Designing a minibinder against an MmcQ/YjbR family protein

The binder covers a patch of strands, loops and a short stretch of helix on an MmcQ/YjbR family DNA-binding protein from Betaproteobacteria. This surface displays tryptophans, histidines, methionines and arginines, and the 87-residue binder meets it mainly with its first two helices.

Target sequence: MLSRSAARKILLALPDTSEGAHMGHPDFRVGNRIFASLAPGKKPVAVVKLSAANQTALLTMDPDAYSLNGWSRMGWTNVHLDKTTPTRFRTLAQESWSAVASAPRRA

Starting binder: SQEFRDRLEDIQIVWGVHAMPDLPLETRFKISDLMEEMFTEEKLKMDADELLDEFVKKLETKYGVKVSEELREKIRKLIKYLKKKLQ

Structure prediction before any mutation:
């Protein structure tokens, strides 16, 4: 179980990370590109960018904790925060941050 | 330009997390595909209501997606935001 507030703290602890917003919805950025966003609600959701291999593995192992969205073919993956742990989310946040920080732009 | 496509992508991902949680996954893919096709630098110069009408018509005719009044309004708000932020 991971609260939205705890997830936000994990995201902001990553190097060179800033918080922004679009249409009143928060996002988290490195190099002026988003690597995560947080949706509010009773069942809070984060979206992060994962490799195709890790996305597939997570969806297979735990389809209650992970789900797809319209941008998942590019690696974007929903993390249901009430179904994950701080340790697991930190790893996923680091993967997303690294993918976005190290790539100038992926086709 | 690549900067335009990067900024557009970021806005659409944030929007999509909040706007489409109750839609079937296949429908969400169809919407994102059409956004990639139609939300170009040139098309965003169109009147917002004209672009919205064209987008909804193509979603219904090409993809067979029934667009509710709620979804239509969410897309309208996105178009207006994109025009403001990317123009």

All structures and outcomes here come from computational prediction, and none is measured. Each trial makes a mutation in the parent, meaning the best design so far.

Trial 1. Problem: Binder His18, in helix 1, hydrogen-bonds to target His25 and rests against it and Ala39. What does H18F do? Solution: The mutation is predicted to be severely damaging, and no reliable binding arrangement emerges. Phenylalanine keeps a flat ring but has no ring nitrogen, so the missing hydrogen bond is a likely cause.

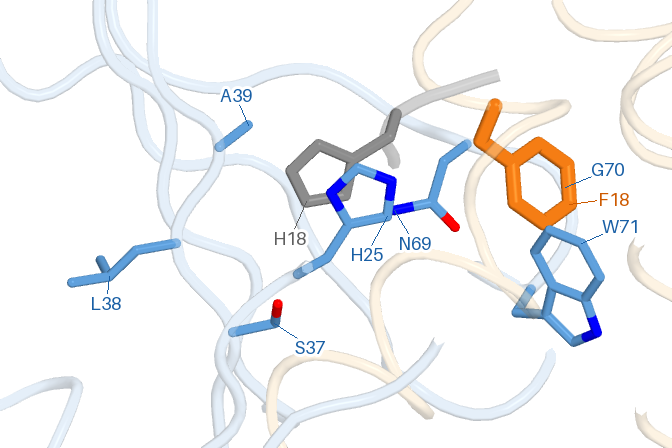
H18F overlaid on the parent's pose near target His25 and Ala39, with the old side chain gray, the new one orange and target residues blue. Throughout, dashed lines are the polar contacts of just the one model drawn; a bond that most other predictions lack is treated as absent in the text.

Trial 2. Problem: Ile13, in binder helix 1, lies against target Trp71 and Trp76. How does I13A fare? Solution: It is predicted to be highly damaging, leaving the binder's placement uncertain. Alanine's single methyl group probably cannot fill the hydrophobic space beside the two rings.

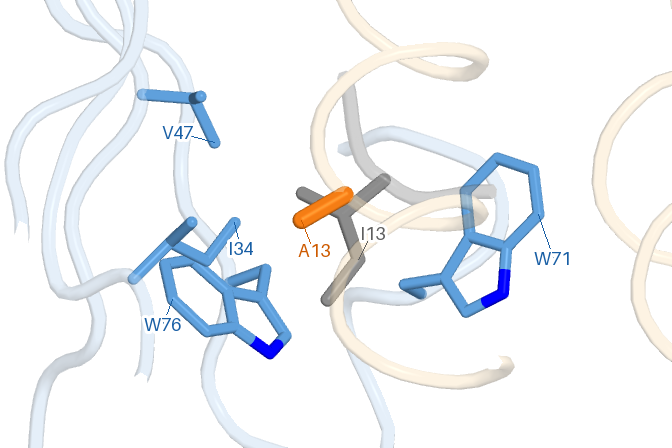
I13A overlaid on the parent's pose, with target Ile34, Val47, Trp71 and Trp76.

Trial 3. Problem: Binder Gly16, also in helix 1, only grazes target Trp71. What follows from G16T? Solution: Threonine is predicted to be damaging, and its contacts cannot be assigned reliably. A branched side chain may crowd a spot where glycine lets the helix approach the tryptophan.

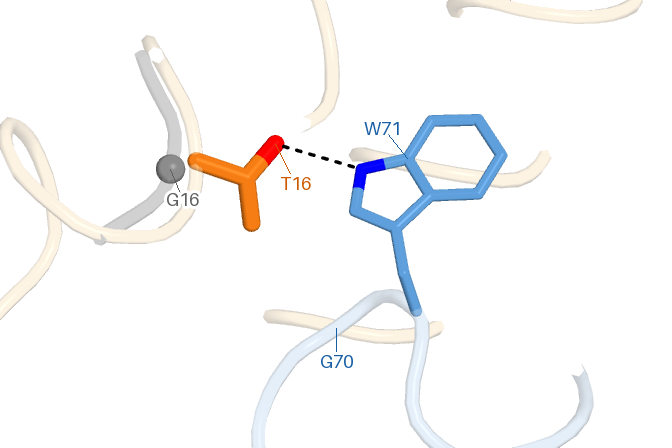
G16T beside target Gly70 and Trp71.

Trial 4. Problem: Gln12, in binder helix 1, leans on target Trp71. What is the effect of Q12R? Solution: The change is predicted to be very damaging, with no dependable model of the complex. Arginine can stack on tryptophan, but here its length and charge may be hard to accommodate.

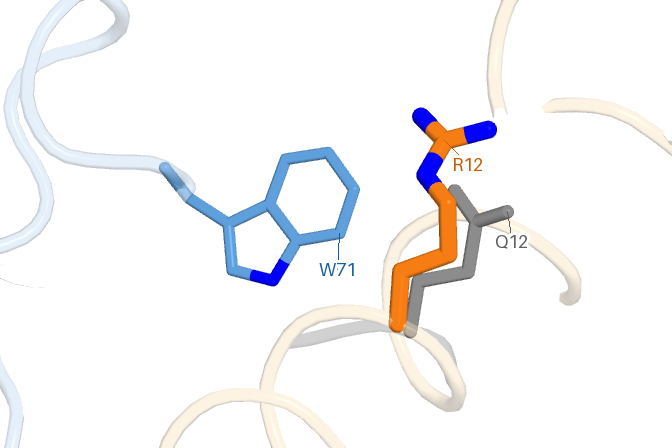
Q12R beside target Trp71.

Trial 5. Problem: Binder Arg5, early in helix 1, has no lasting contact with the target. What happens with R5T? Solution: It is predicted to be severely damaging, and the binding position becomes unclear. The contacts do not explain this, although threonine's weaker tendency to form helices could contribute.

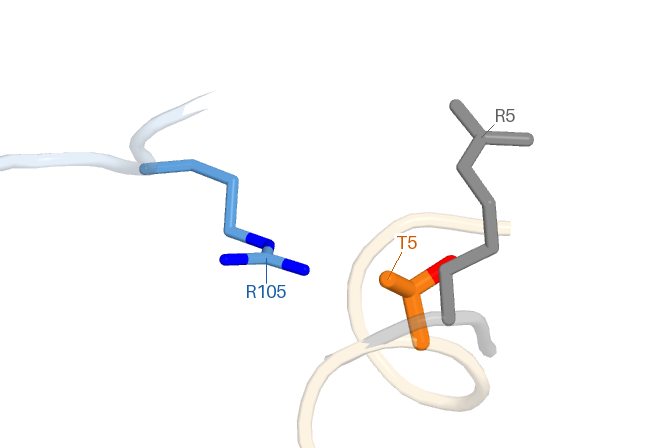
R5T overlaid on the parent's pose near target Arg105.

Trial 6. Problem: Q12H replaces the binder glutamine next to target Trp71 with a ring. How does it compare? Solution: Histidine is predicted to be highly damaging and yields no trustworthy arrangement. Together with the arginine result, this suggests that a bulkier polar group suits the site poorly.

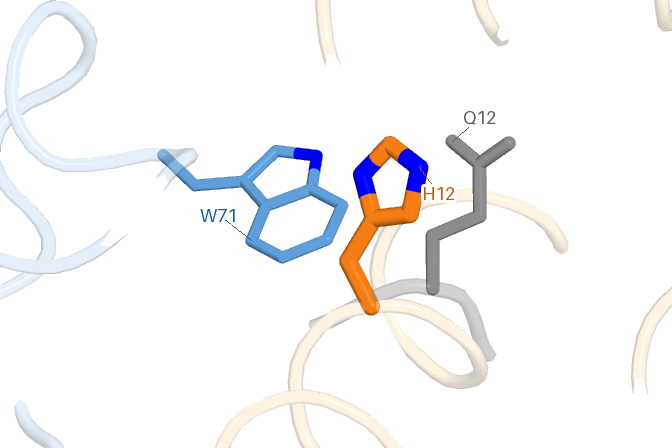
Q12H overlaid on the parent's pose beside target Trp71.

Trial 7. Problem: I13L exchanges the binder isoleucine touching target Trp71 and Trp76 for its isomer. What results? Solution: This mutation is predicted to be strongly damaging, and the interface is left unresolved. Size and hydrophobicity hardly change, so the fit probably depends on where the side chain branches.

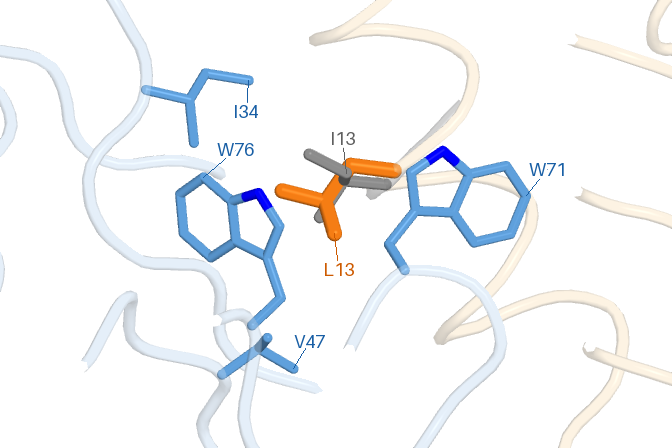
I13L among target Ile34, Val47, Trp71 and Trp76.

Trial 8. Problem: Ile11, in binder helix 1, sits against target His22. What does I11H bring? Solution: The predicted effect is very damaging, with no convincing placement of the binder. The target's ring may need a nonpolar surface to rest on, which a second, polar imidazole supplies less well.

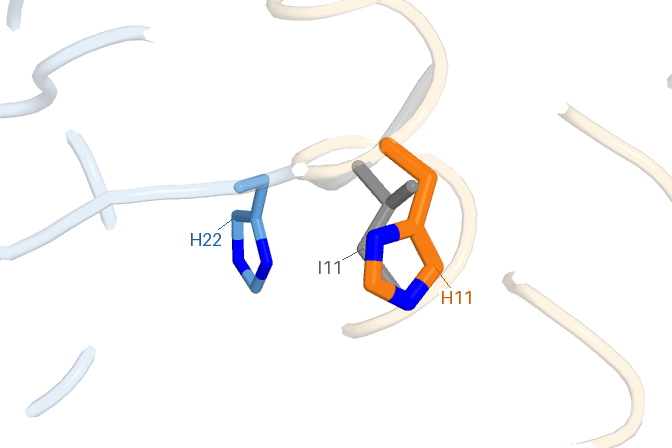
I11H overlaid on the parent's pose beside target His22.

Trial 9. Problem: In helix 2, binder Asp33 forms a salt bridge with target Arg73. How does D33E turn out? Solution: Glutamate is predicted to be damaging, and the new contacts are uncertain. The charge is unchanged, so the extra methylene may carry the carboxylate out of position.

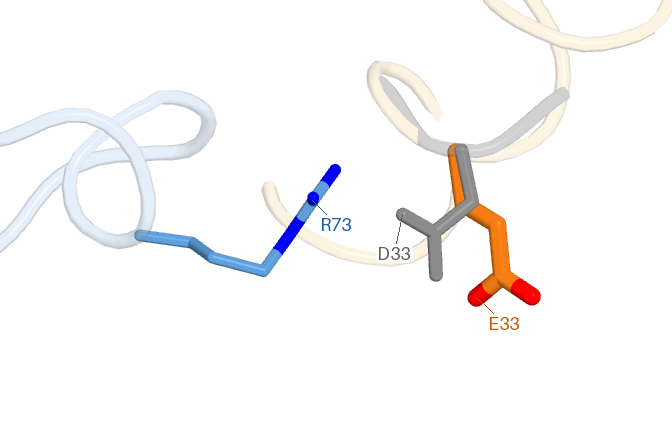
D33E beside target Arg73.

Trial 10. Problem: Asp6, in binder helix 1, lies against target Arg33 and forms salt bridges with it and Arg105. What comes of D6E? Solution: It is predicted to be severely damaging, without a well-defined complex. The shorter, less flexible aspartate plausibly holds its charge in a better place between the arginines.

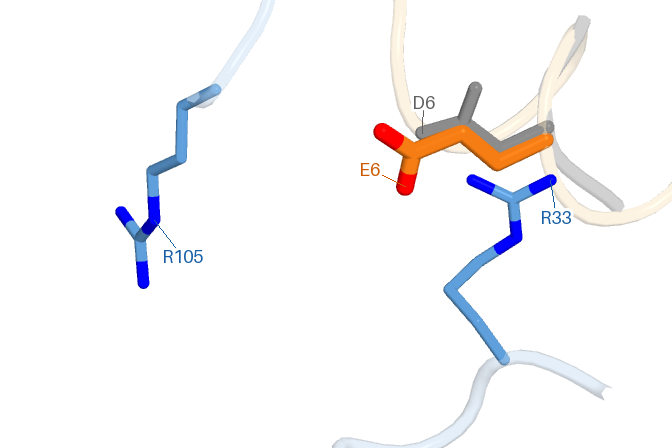
D6E with target Arg33 and Arg105.

Trial 11. Problem: The parent is still the starting binder, with its Gln12 against target Trp71. What does Q12L do? Solution: Leucine is predicted to be strongly advantageous, and this design becomes the parent. Leu12 keeps the Trp71 contact, and binder Glu36 gains a hydrogen bond to that tryptophan. Meanwhile, binder Glu9 loses its salt bridge to target Arg33, and binder Trp15 its contact with Trp71. A nonpolar side chain probably covers the indole ring better than glutamine, arginine or histidine, without pulling a polar group out of water.

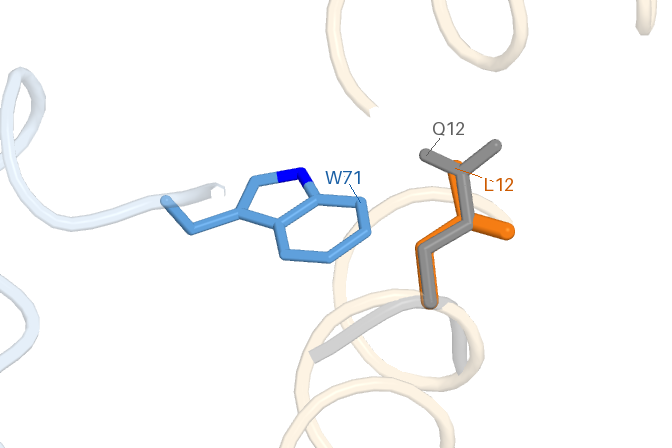
Q12L beside target Trp71.

Trial 12. Problem: Trp15, in binder helix 1, rests on target Met23. How does W15Y fare? Solution: The mutation is predicted to be damaging and is dropped. Tyr15 touches target Met23 and His25. Binder Glu9 gains a salt bridge to target Arg106, while binder Val14 and Val17 reach target Ile34 and Asn69, respectively. However, binder His18 loses its hydrogen bond to target His25, and binder Met20 leaves target Trp71. These losses may outweigh the added contacts.

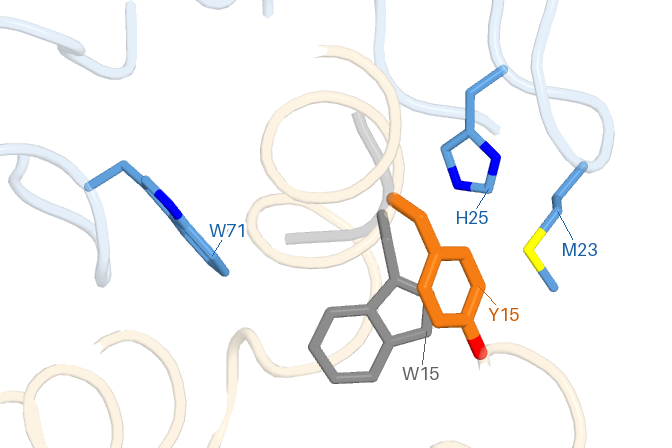
W15Y with target Met23, His25 and Trp71.

Trial 13. Problem: Binder Arg28, in helix 2, hydrogen-bonds to the backbone of Leu68 in a target loop. What is the effect of R28Q? Solution: Predicted to be highly advantageous, it joins Q12L in the parent. Gln28 bonds instead to the backbone of target Gly70, as binder Ser32 does. The shorter, neutral amide may fit this loop better, and it removes a positive charge facing an arginine-bearing surface.

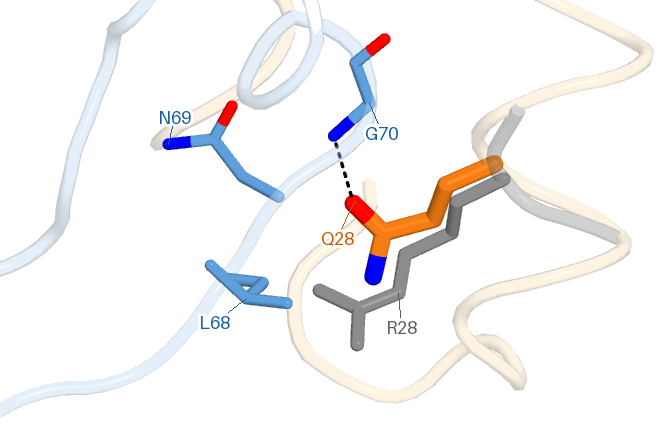
R28Q with target Leu68, Asn69 and Gly70.

Trial 14. Problem: Leu78, in binder helix 5, just brushes target Met23. What happens with L78K? Solution: Lysine is predicted to be very damaging, so leucine stays. Lys78 does settle against Met23, so contact alone does not explain the result. Placing a charge in nonpolar surroundings may be costly, or may disturb the binder's own fold.

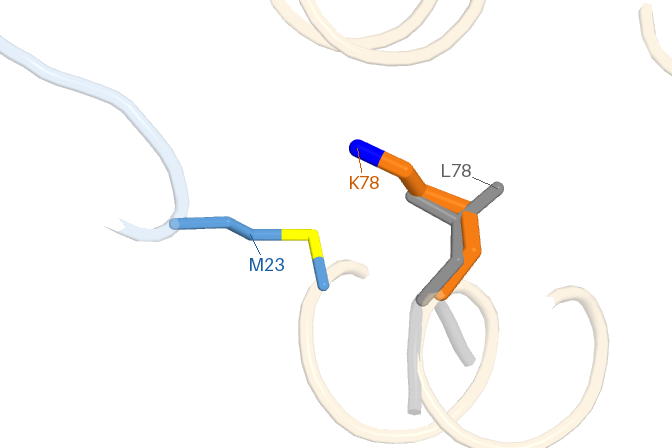
L78K beside target Met23.

Trial 15. Problem: Binder His18 hydrogen-bonds to target His25 and touches it and Ala39. How does H18W compare? Solution: Tryptophan is predicted to be tolerated, with essentially no change, and the parent is retained. Trp18 lies against target Met23 and His25 and preserves the hydrogen bond. Histidine and tryptophan share a ring NH that phenylalanine lacks, which suggests that this bond matters more than ring size.

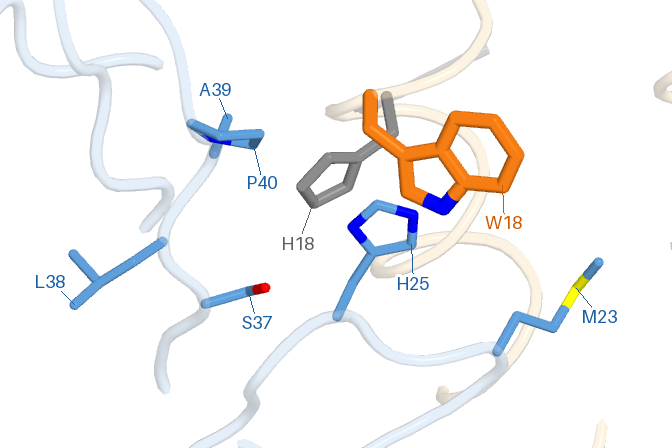
H18W with target Met23, His25 and Ala39.

Trial 16. Problem: Binder Leu12 presses against target Trp71. What follows from L12F? Solution: The swap is predicted to be tolerated, about level with the parent, and is not carried forward. Phe12 still meets Trp71. Binder Ile13 and Met35 gain contacts with target Val47 and Trp71, respectively, while binder Glu9 loses target Met74. Nonpolar character seems more important here than exact shape.

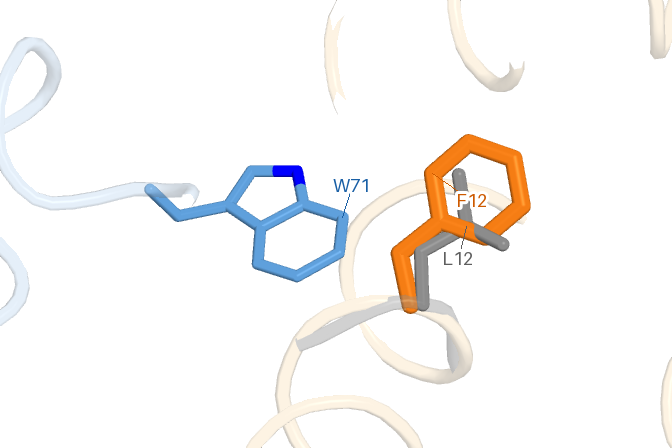
L12F beside target Trp71.

The best design overall is Q12L+R28Q, which is predicted to be far better than the start and has a confidently modelled interface.

Final binder: SQEFRDRLEDILIVWGVHAMPDLPLETQFKISDLMEEMFTEEKLKMDADELLDEFVKKLETKYGVKVSEELREKIRKLIKYLKKKLQ

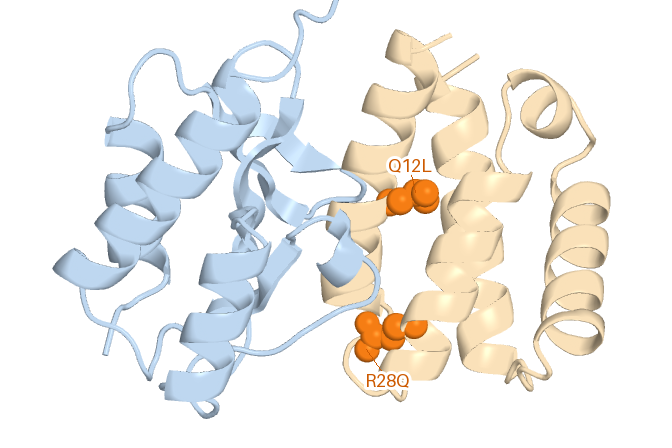
The final complex, with the target pale blue, the binder pale orange and the Q12L+R28Q side chains as orange spheres.

Against this target, the predictions favor a nonpolar surround for target Trp71: leucine or phenylalanine at binder position 12 and isoleucine at 13, with glycine preferred to threonine at 16. Around target His22, Met23 and His25, they favor binder Ile11, Trp15 and Leu78, plus a ring at position 18 that can hydrogen-bond. Among the polar contacts, they favor binder Gln28 against the backbone of target Gly70, and aspartates at binder positions 6 and 33 facing target Arg33 and Arg73, respectively.

In the binder, the predictions argue against histidine at 11 or 12, arginine at 12, tyrosine at 15, phenylalanine at 18 and lysine at 78. They also disfavor shrinking or rebranching Ile13, lengthening either aspartate, and replacing Arg5 with threonine, even though that arginine has no steady partner on the target.